The target is an acylphosphatase from the Bacteroidota/Chlorobiota group, a small enzyme that hydrolyzes acyl phosphates. The binder is an antibody Fv.

Target sequence: MDELARAEFIVMGHVQGVGFRYFVYQNAVMLNLKGYVSNLMNGNVQVVVEGPKDAIEQLRKKLNQGPLHSYVQSIEFTYLDYKNEFDGFSIK

Starting design: VH: QVQLLQSGAELVRPGSSVKISCKASGYTFTGSLMHWVKQRPGQGLEWIGQIFPGNSTTHYNGNFRDKATLTADKSSSTAYMHLSSLTSEDSAVYFCARDSGNDTFEFYWGQGTLVTVSA VL: DIQMTQSPASLSVSVGETVTITCRASENIDGDLIWYQQKQGKSPQLLVYAASYLADGVPSRFSGSGSGTQYSLKINSLQSEDFGSYYCQHLQSPPFTFGAGTKLEIK

Predicted starting complex, target first:
């Protein structure tokens, strides 16, 4: 039985202007995760997802890899209370 | 090498339907998104929608939600687009395009399928 | 939906000239932009992704730039094989719309 969860990723490094948000979108759709990805004013990328905990952990592995030309220095990962808030995955 | 081979040209009557195929090879079919794009003669490109064959998740351009239906057959590595209630506005070349999962932002395109709607 | 306004619609130019094609998005797309080249009767081919990165095998005379809502594709010292149509596409959010295209013709 796969537990439903909510998580936030704050991705730090050379991660804006390299197609990172579309990379996240593709992987979230493939993993059937809901939520959003956003560029933050400080140069970081925020990802908020809901779905099966196993799928969220797979996304975590992908975010550490990042797309070609990115450099992911670190990821701040936080589990949150599941809210069933999203209908799909969007880029903001 | 990635290859997308589309079905041949179609000449059809108004009010009928057509199903275009896009057979994939050279990559894991269930691991990549497939997009569909319309191009009317002498005109630009129009995004129809996408499908992820691994779980059959689709997204459509609202302009095509009542026109196009996207499906995929995992066993034959083939994506399909069904176009319904055809009119002269549907006469176009239709492309499938594979969205690279490992080499992000690369689109590998099929050769196109010409659909001509003629009375 | 995000609209892409591409200009010019067409250009008639000579080999050796430098060309700039522009796309303006109706909202911020933060560099999620692709450029394609399409030869007559052929499928589109990827030139540039993420606004500024050249696809494999694309000659260095092509370059992409821009941010926010304003983007451009520059072709330095045009070659005969560069004539055809060019399209931008945003990847910000579905629907992933294209610019109307720019037809680049030999003068």
């Amino acid at each position: 039985m796969d537990e439903l969860a909510r998580a936030e990723f704050i991705v730090m490094g050379h991660v804006q202007g390299v197609g990172f948000r579309y990379f996240v979108y593709q992987n979230a759709v493939m993993l059937n995760l809901k939520g959003y990805v956003s560029n933050l004013m400080n140069g970081n990328v925020q990802v908020v997802v809901e779905g099966p905990k196993d799928a969220i952990e797979q996304l975590r592995k992908k975010l550490n890899q990042g797309p070609l030309h990115s450099y992911v220095q670190s990821i701040e990962f936080t589990y949150l209370d599941y809210k069933n808030e999203f209908d799909g995955f969007s880029i903001k | 090498q990635v290859q997308l081979l589309q079905s041949g040209a179609e000449l059809v009557r108004p009010g009928s339907s057509v199903k275009i195929s896009c057979k994939a090879s050279g990559y894991t079919f269930t691991g990549s998104l497939m997009h569909w794009v319309k191009q009317r003669p002498g005109q630009g490109l129009e995004w129809i929608g996408q499908i992820f064959p691994g779980n059959s998740t689709t997204h459509y351009n609202g302009n095509f939600r009542d026109k196009a239906t996207l499906t995929a057959d995992k066993s034959s590595s083939t994506a399909y687009m069904h176009l319904s209630s055809l009119t002269s506005e549907d006469s176009a070349v239709y492309f499938c395009a594979r969205d690279s999962g490992n080499d992000t932002f690369e689109f590998y395109w099929g050769q196109g399928t010409l659909v001509t709607v003629s009375a | 939906d995000i609209q892409m306004t591409q200009s010019p619609a067409s250009l008639s130019v000579s080999v050796g000239e430098t060309v700039t094609i522009t796309c303006r998005a109706s909202e911020n797309i933060d560099g999620d932009l692709i450029w394609y080249q399409q030869k007559q009767g052929k499928s589109p081919q990827l030139l540039v992704y993420a606004a500024s990165y050249l696809a494999d095998g694309v000659p260095s005379r092509f370059s992409g730039s821009g941010s926010g809502t304003q983007y451009s594709l520059k072709i330095n010292s045009l070659q005969s094989e560069d004539f055809g149509s060019y399209y931008c596409q945003h990847l910000q959010s579905p629907p992933f719309t294209f610019g109307a295209g720019t037809k680049l013709e030999i003068k």

The site includes a helical face running from Arg21 to Met30, with neighboring stretches around Val18 and from Gln65 to His69. Binder residues are labelled heavy or light and numbered sequentially along each chain; all other residues belong to the target.

The structures and the effects of sequence changes all come from computer prediction, not measurement. Each variant is built from, and compared with, the best design so far.

## Light 32 and 91

Problem: What does light D32R/L91F do?

Solution: It brings a large predicted loss. Light Asp32 forms a salt bridge with Arg21, and light Leu91 packs against Tyr22. The variant has no reliable pose, so charge repulsion between the two arginines is a plausible but unproven cause.

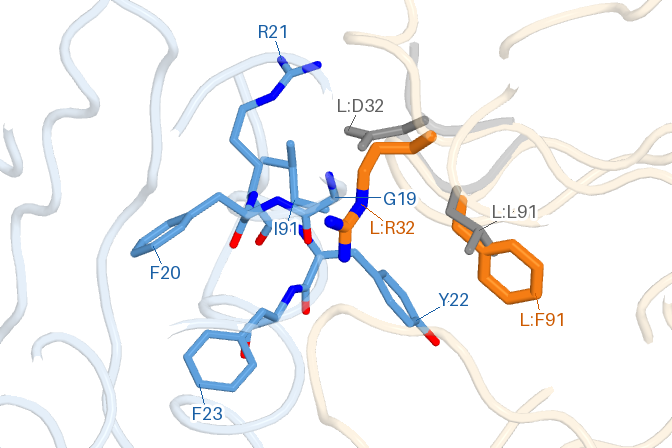
Light D32R/L91F is overlaid on the earlier pose near Arg21 and Tyr22, with old side chains gray, new ones orange and target residues blue. These views use one predicted model apiece and draw its polar contacts as dashes; some don't hold up in repeat predictions, and the text doesn't count them.

## Heavy 105, light 94 and 96

Problem: How does heavy F105M with light P94S/F96L fare?

Solution: It is expected to hurt greatly. Before the change, heavy Phe105 lies against Gly19, Tyr22 and Pro67, light Pro94 against Tyr25, and light Phe96 against both tyrosines. Three rings disappear together and the pose becomes uncertain, leaving the blame unassigned.

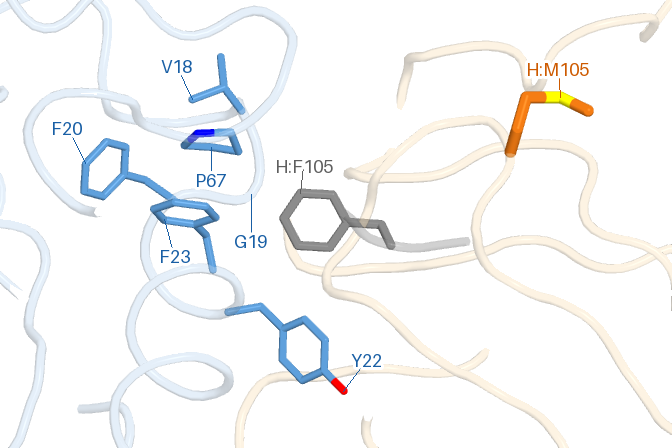
Heavy F105M is overlaid on the earlier pose near Gly19, Tyr22 and Pro67.

## Heavy 100, light 29 and 49

Problem: What follows from heavy S100E with light I29L/Y49S?

Solution: The prediction hardly moves. Light 29 hydrogen-bonds to Arg21 through its backbone, which leucine preserves. Heavy 100 has no stable contact either way. Light Ser49 gives up the tyrosine's packing and hydrogen bond with His69, suggesting these are dispensable here.

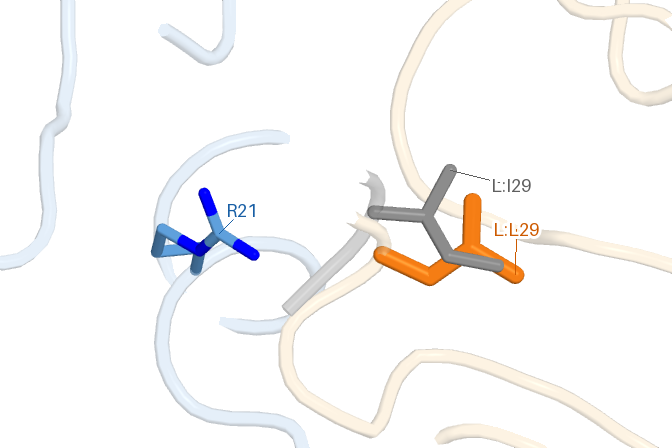
Light I29L is shown beside Arg21.

## Heavy 105 and light 53

Problem: What about heavy F105W with light Y53S?

Solution: The result is a predicted loss. Tryptophan adds bulk where heavy Phe105 meets Gly19, Tyr22 and Pro67, while serine removes a ring from Val18 and His69. Either could matter, and the pose is too uncertain to decide.

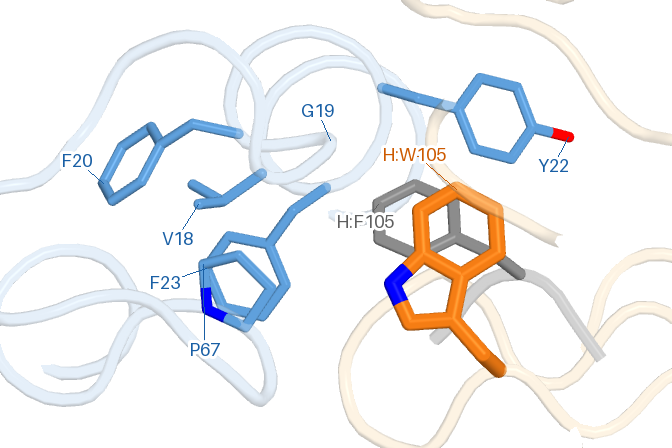
Heavy F105W is overlaid on the earlier pose near Gly19, Tyr22 and Pro67.

## Heavy 57

Problem: Does heavy T57L alone make a difference?

Solution: Little change is predicted. Threonine grazes Val29 and Asn32, whereas the longer leucine packs against Asn32. Heavy His35 gains a hydrogen bond to Tyr22 as heavy His59 loses one to Tyr25, perhaps an even trade.

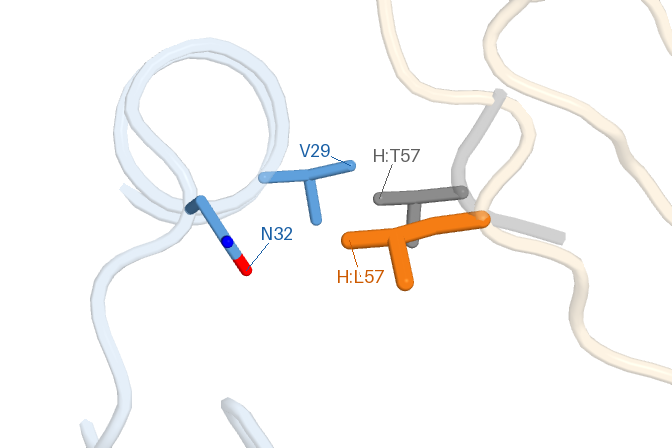
Heavy T57L is shown with Val29 and Asn32.

## Heavy 35 and light 49

Problem: What happens with heavy H35Y and light Y49F?

Solution: The predicted effect is neutral. Heavy Tyr35 hydrogen-bonds to Tyr22, which histidine only brushes. Light Phe49 still packs on His69 but lacks the hydroxyl to bond with it, and heavy His59 loses its bond to Tyr25. None of the substitutions so far is kept.

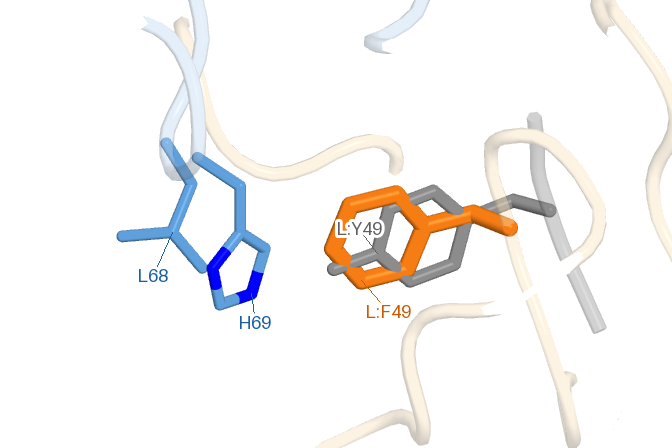
Light Y49F is shown with Leu68 and His69.

## Heavy 102 and 103

Problem: How does heavy N102F/D103R change matters?

Solution: It is expected to help, and both substitutions are kept. Neither original residue holds a contact. Heavy Arg103 now hydrogen-bonds to the backbone of Gln65, Gly66 and Leu68, and packs against Pro67 and Leu68, while heavy Phe102 skims Phe23. Arginine's long, hydrogen-donating side chain suits backbone carbonyls, though its share of the gain is not isolated.

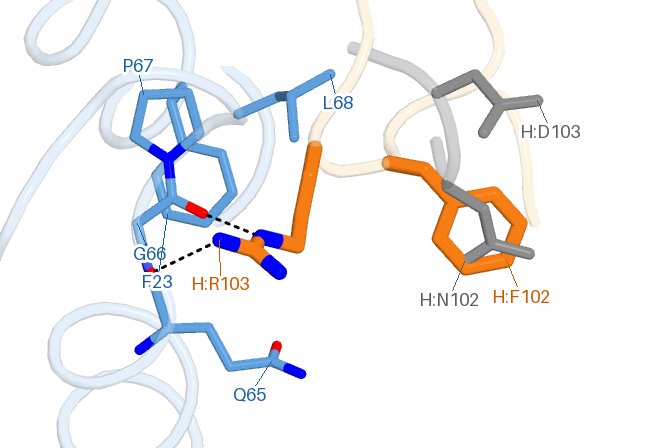
Heavy N102F/D103R is shown near Phe23 and Gln65 through Leu68, with the old binder overlaid on the new pose.

## Heavy 32

Problem: What does heavy S32Y do by itself?

Solution: It gives a predicted gain and is carried forward. Serine has no lasting contact and tyrosine only brushes Met30, so the benefit may be indirect. Heavy Ser100 gains hydrogen bonds to Gln26 and heavy Phe102 settles against Phe23, although a few other contacts lapse.

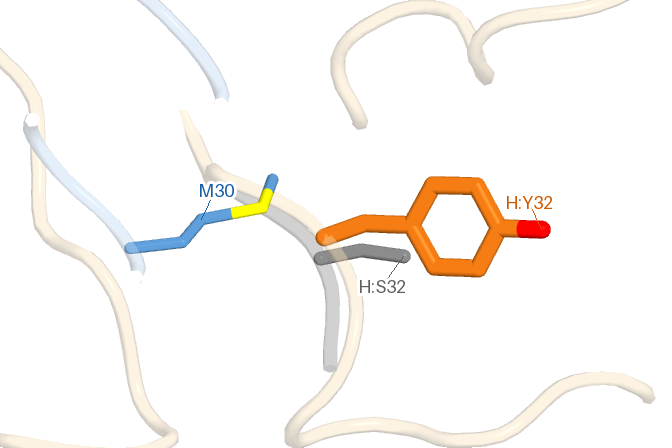
Heavy S32Y is shown beside Met30.

## Light 49 and 96

Problem: Where does light Y49K/F96N lead?

Solution: It leads to a large predicted loss. Light Lys49 leaves His69, and light Asn96 loses the packing against Tyr22 and Tyr25. Hydrogen bonds to Gln26 and Arg21 also go. Since an earlier variant tolerates serine at light 49, the missing light Phe96 is the likelier cause.

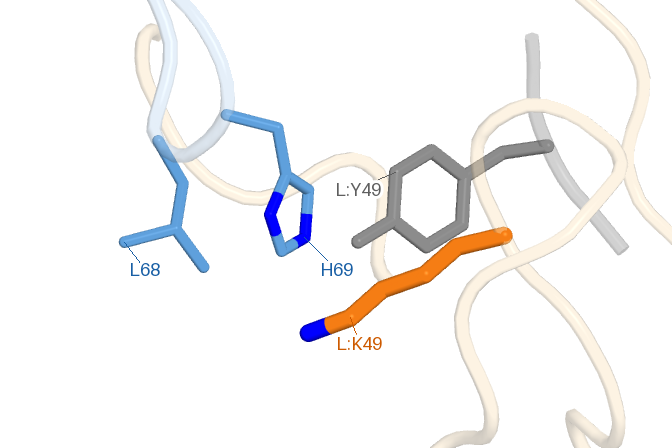
Light Y49K is shown with Leu68 and His69.

## Heavy 50 and light 92

Problem: What is the effect of heavy Q50F with light Q92S?

Solution: The pair is expected to help and is adopted. Heavy 50 trades a hydrogen bond to Tyr25 for packing against Tyr25 and Val29, while light 92 surrenders its hydrogen bond to Arg21. Added nonpolar contact may outweigh those bonds, but heavy Phe102 also shifts toward Lys62, complicating the explanation.

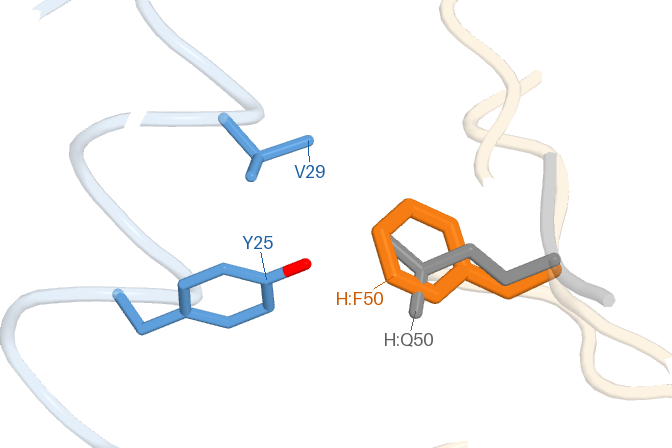
Heavy Q50F is shown with Tyr25 and Val29.

## Heavy 33, 50, 57 and 102

Problem: How does heavy L33F/F50Q/T57I/F102N compare?

Solution: It is expected to hurt badly. Heavy 33 moves from Met30 to Gln26 and Val29, heavy Gln50 regains its bond to Tyr25, and heavy Ile57 adds contact with Asn32. Heavy 102 exchanges packing on Phe23, Lys62 and Gln65 for a hydrogen bond to Asn27. Losing that ring is a reasonable suspect among the four changes.

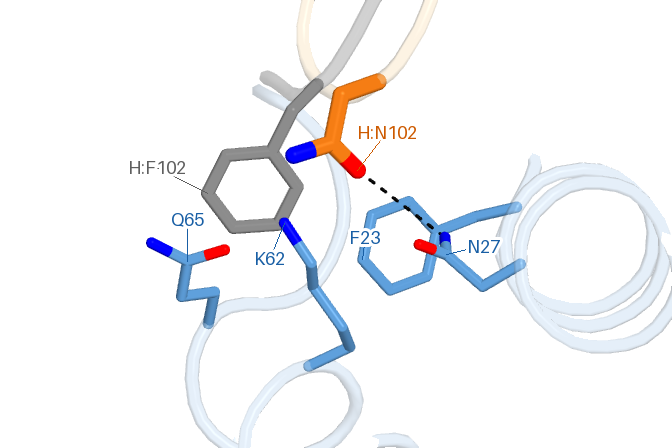
Heavy F102N is shown with Phe23, Asn27, Lys62 and Gln65.

## Heavy 31 and 100

Problem: What comes of heavy G31D/S100V?

Solution: The prediction stays level, and neither substitution is kept. Heavy 31 grazes Met30 either way. Heavy Val100 retains the backbone bond to Gln26 and replaces serine's side-chain bond with packing on Tyr22, apparently an equal exchange.

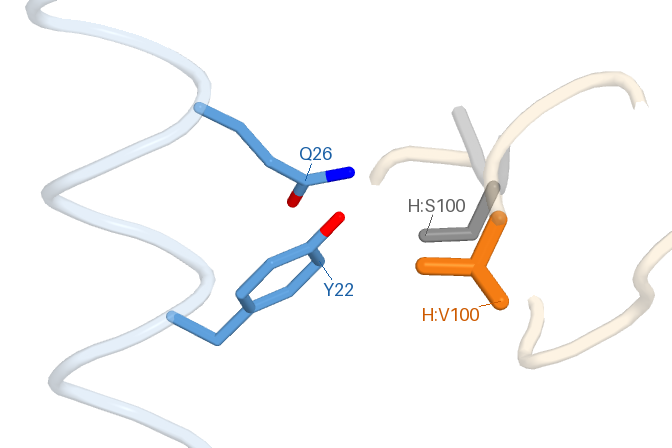
Heavy S100V is shown with Tyr22 and Gln26.

## Heavy 31, 33, 52 and 99

Problem: What does heavy G31D/L33F/F52M/D99F bring?

Solution: It brings a predicted gain, and all four are kept. Heavy Phe33 covers Tyr22, Tyr25, Gln26 and Val29, where leucine meets only Met30. Flexible heavy Met52 extends its position's reach from Met30 to Gln26 and Val29. Heavy Asp31 stays marginal, and heavy Phe99 forfeits aspartate's bonds to Tyr22 and Gln26. Broader packing along the helix probably compensates.

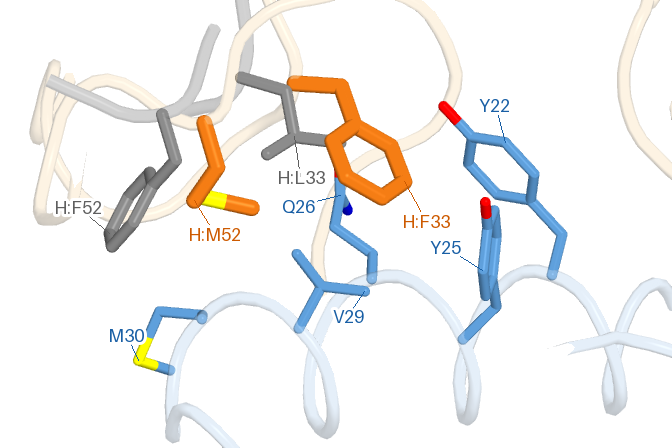
Heavy L33F/F52M is shown against Tyr22, Tyr25, Gln26, Val29 and Met30.

## Heavy 52 and light 91

Problem: What about heavy M52L with light L91I?

Solution: A large loss is predicted. Heavy Leu52 keeps Val29 and Met30 but misses Gln26, light Ile91 still meets Tyr22, and heavy Phe105 leaves Leu68. These modest differences do not explain so large an effect.

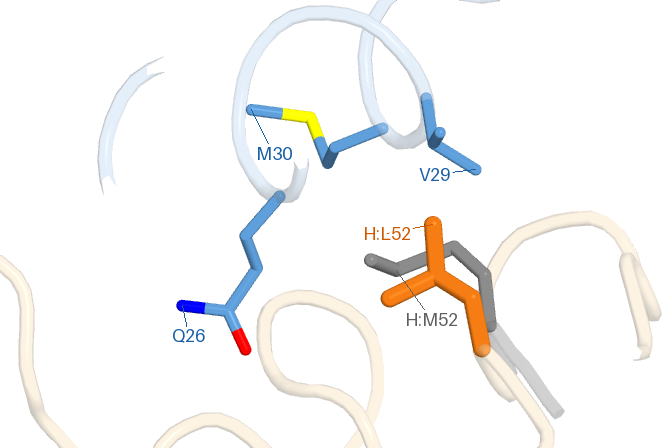
Heavy M52L is shown with Gln26, Val29 and Met30.

## Heavy 50, 100 and 105, light 92

Problem: How does heavy F50Q/S100V/F105G with light S92G fare?

Solution: It is expected to help, and the set goes forward. Heavy Gln50 bonds to Tyr25 again, heavy Val100 keeps serine's contacts, and light 92 stays peripheral. Heavy Gly105 abandons Gly19, Pro67 and Leu68, so that ring is dispensable in this design. The contacts offer no clear reason for the gain.

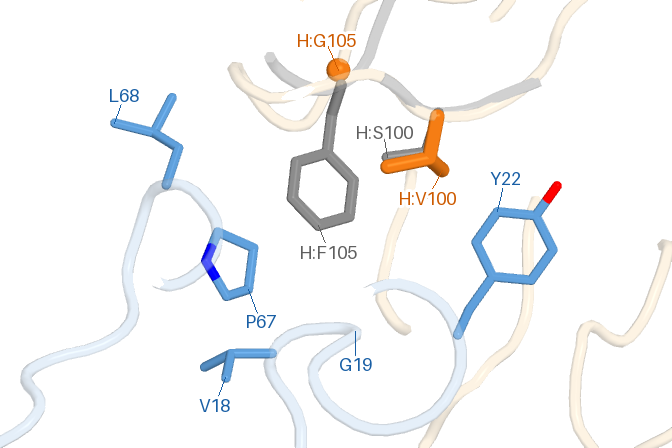
Heavy F105G/S100V is shown near Gly19, Tyr22, Pro67 and Leu68.

## Heavy 32 and light 92

Problem: Does heavy Y32I with light G92S matter?

Solution: The predicted outcome is much the same, and the pair is left behind. Heavy Ile32 packs against Gln26 as tyrosine does, suggesting that a ring is optional. Light Ser92 only grazes Arg21 and Ile91.

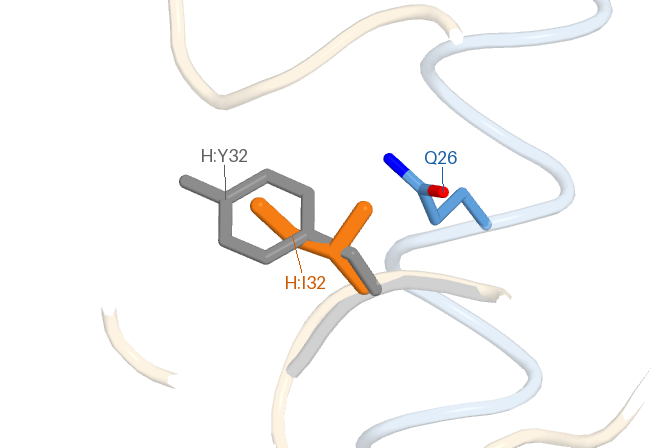
Heavy Y32I is shown beside Gln26.

## Heavy 57, 101 and 107

Problem: What follows from heavy T57N/G101D/F107A?

Solution: A gain is predicted, and all three are retained. Heavy 57 still packs on Val29, and heavy 101 and 107 hold no contact before or after. However, heavy Phe102 moves onto Gly19, Tyr22 and Pro67, the patch heavy Phe105 covered at the start. A reshaped CDR-H3 loop may be responsible.

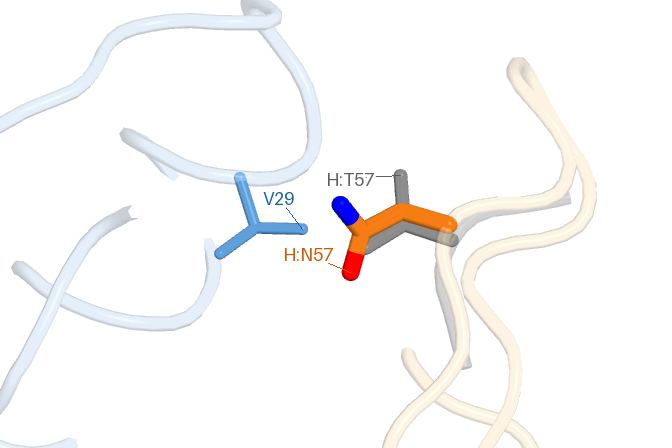
Heavy T57N is shown beside Val29.

## Heavy 32, light 53, 92 and 96

Problem: What does heavy Y32R with light Y53W/G92L/F96L do?

Solution: It is expected to hurt severely. Heavy Arg32 and light Trp53 preserve packing on Gln26 and His69 respectively, and light Leu92 gains packing on Ile91. Light Leu96 loses Tyr25 and scarcely reaches Tyr22, again casting suspicion on removal of that ring.

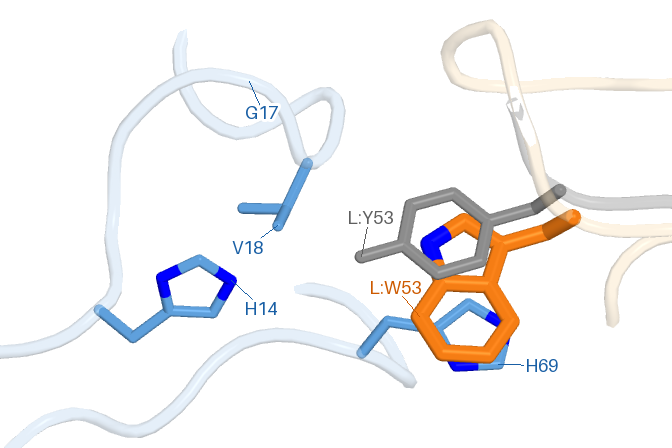
Light Y53W is shown with Val18 and His69.

## What this target wants

The best design overall is the one completed by heavy T57N/G101D/F107A. It shows a large predicted gain over the start, with a confidently modelled interface.

Final design: VH: QVQLLQSGAELVRPGSSVKISCKASGYTFTDYFMHWVKQRPGQGLEWIGQIMPGNSNTHYNGNFRDKATLTADKSSSTAYMHLSSLTSEDSAVYFCARFVDFRTGEAYWGQGTLVTVSA VL: DIQMTQSPASLSVSVGETVTITCRASENIDGDLIWYQQKQGKSPQLLVYAASYLADGVPSRFSGSGSGTQYSLKINSLQSEDFGSYYCQHLGSPPFTFGAGTKLEIK

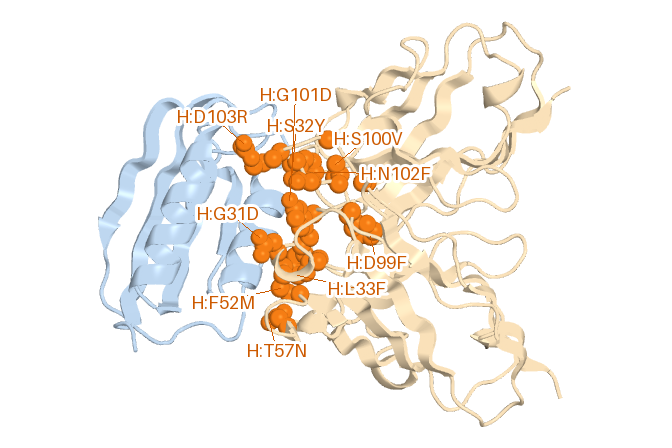
The final complex is shown with the target pale blue, the binder pale orange and side chains that differ from the start as orange spheres.

The predictions favor broad packing along the helix from Tyr22 to Met30, supplied by aromatic heavy Phe33 and light Phe96, flexible heavy Met52, and light Leu91 and Pro94. Heavy His35 and Gln50 add hydrogen bonds to the two tyrosines, and heavy 32 suits a bulky residue such as tyrosine or isoleucine.

On either side, they favor acidic light Asp30 and Asp32 facing Arg21, a ring at heavy 102 over Gly19 and Pro67, and heavy Arg103 bonding to the backbone of Gln65 and Gly66. Heavy 57 and 100 and light 92 accept several side chains.

The changes to avoid are replacing light Phe96 or Leu91, reversing the charge at light 32, removing the ring at heavy 102, and putting leucine at heavy 52. Each accompanies large predicted losses, though always alongside other substitutions, so its individual cost remains an inference.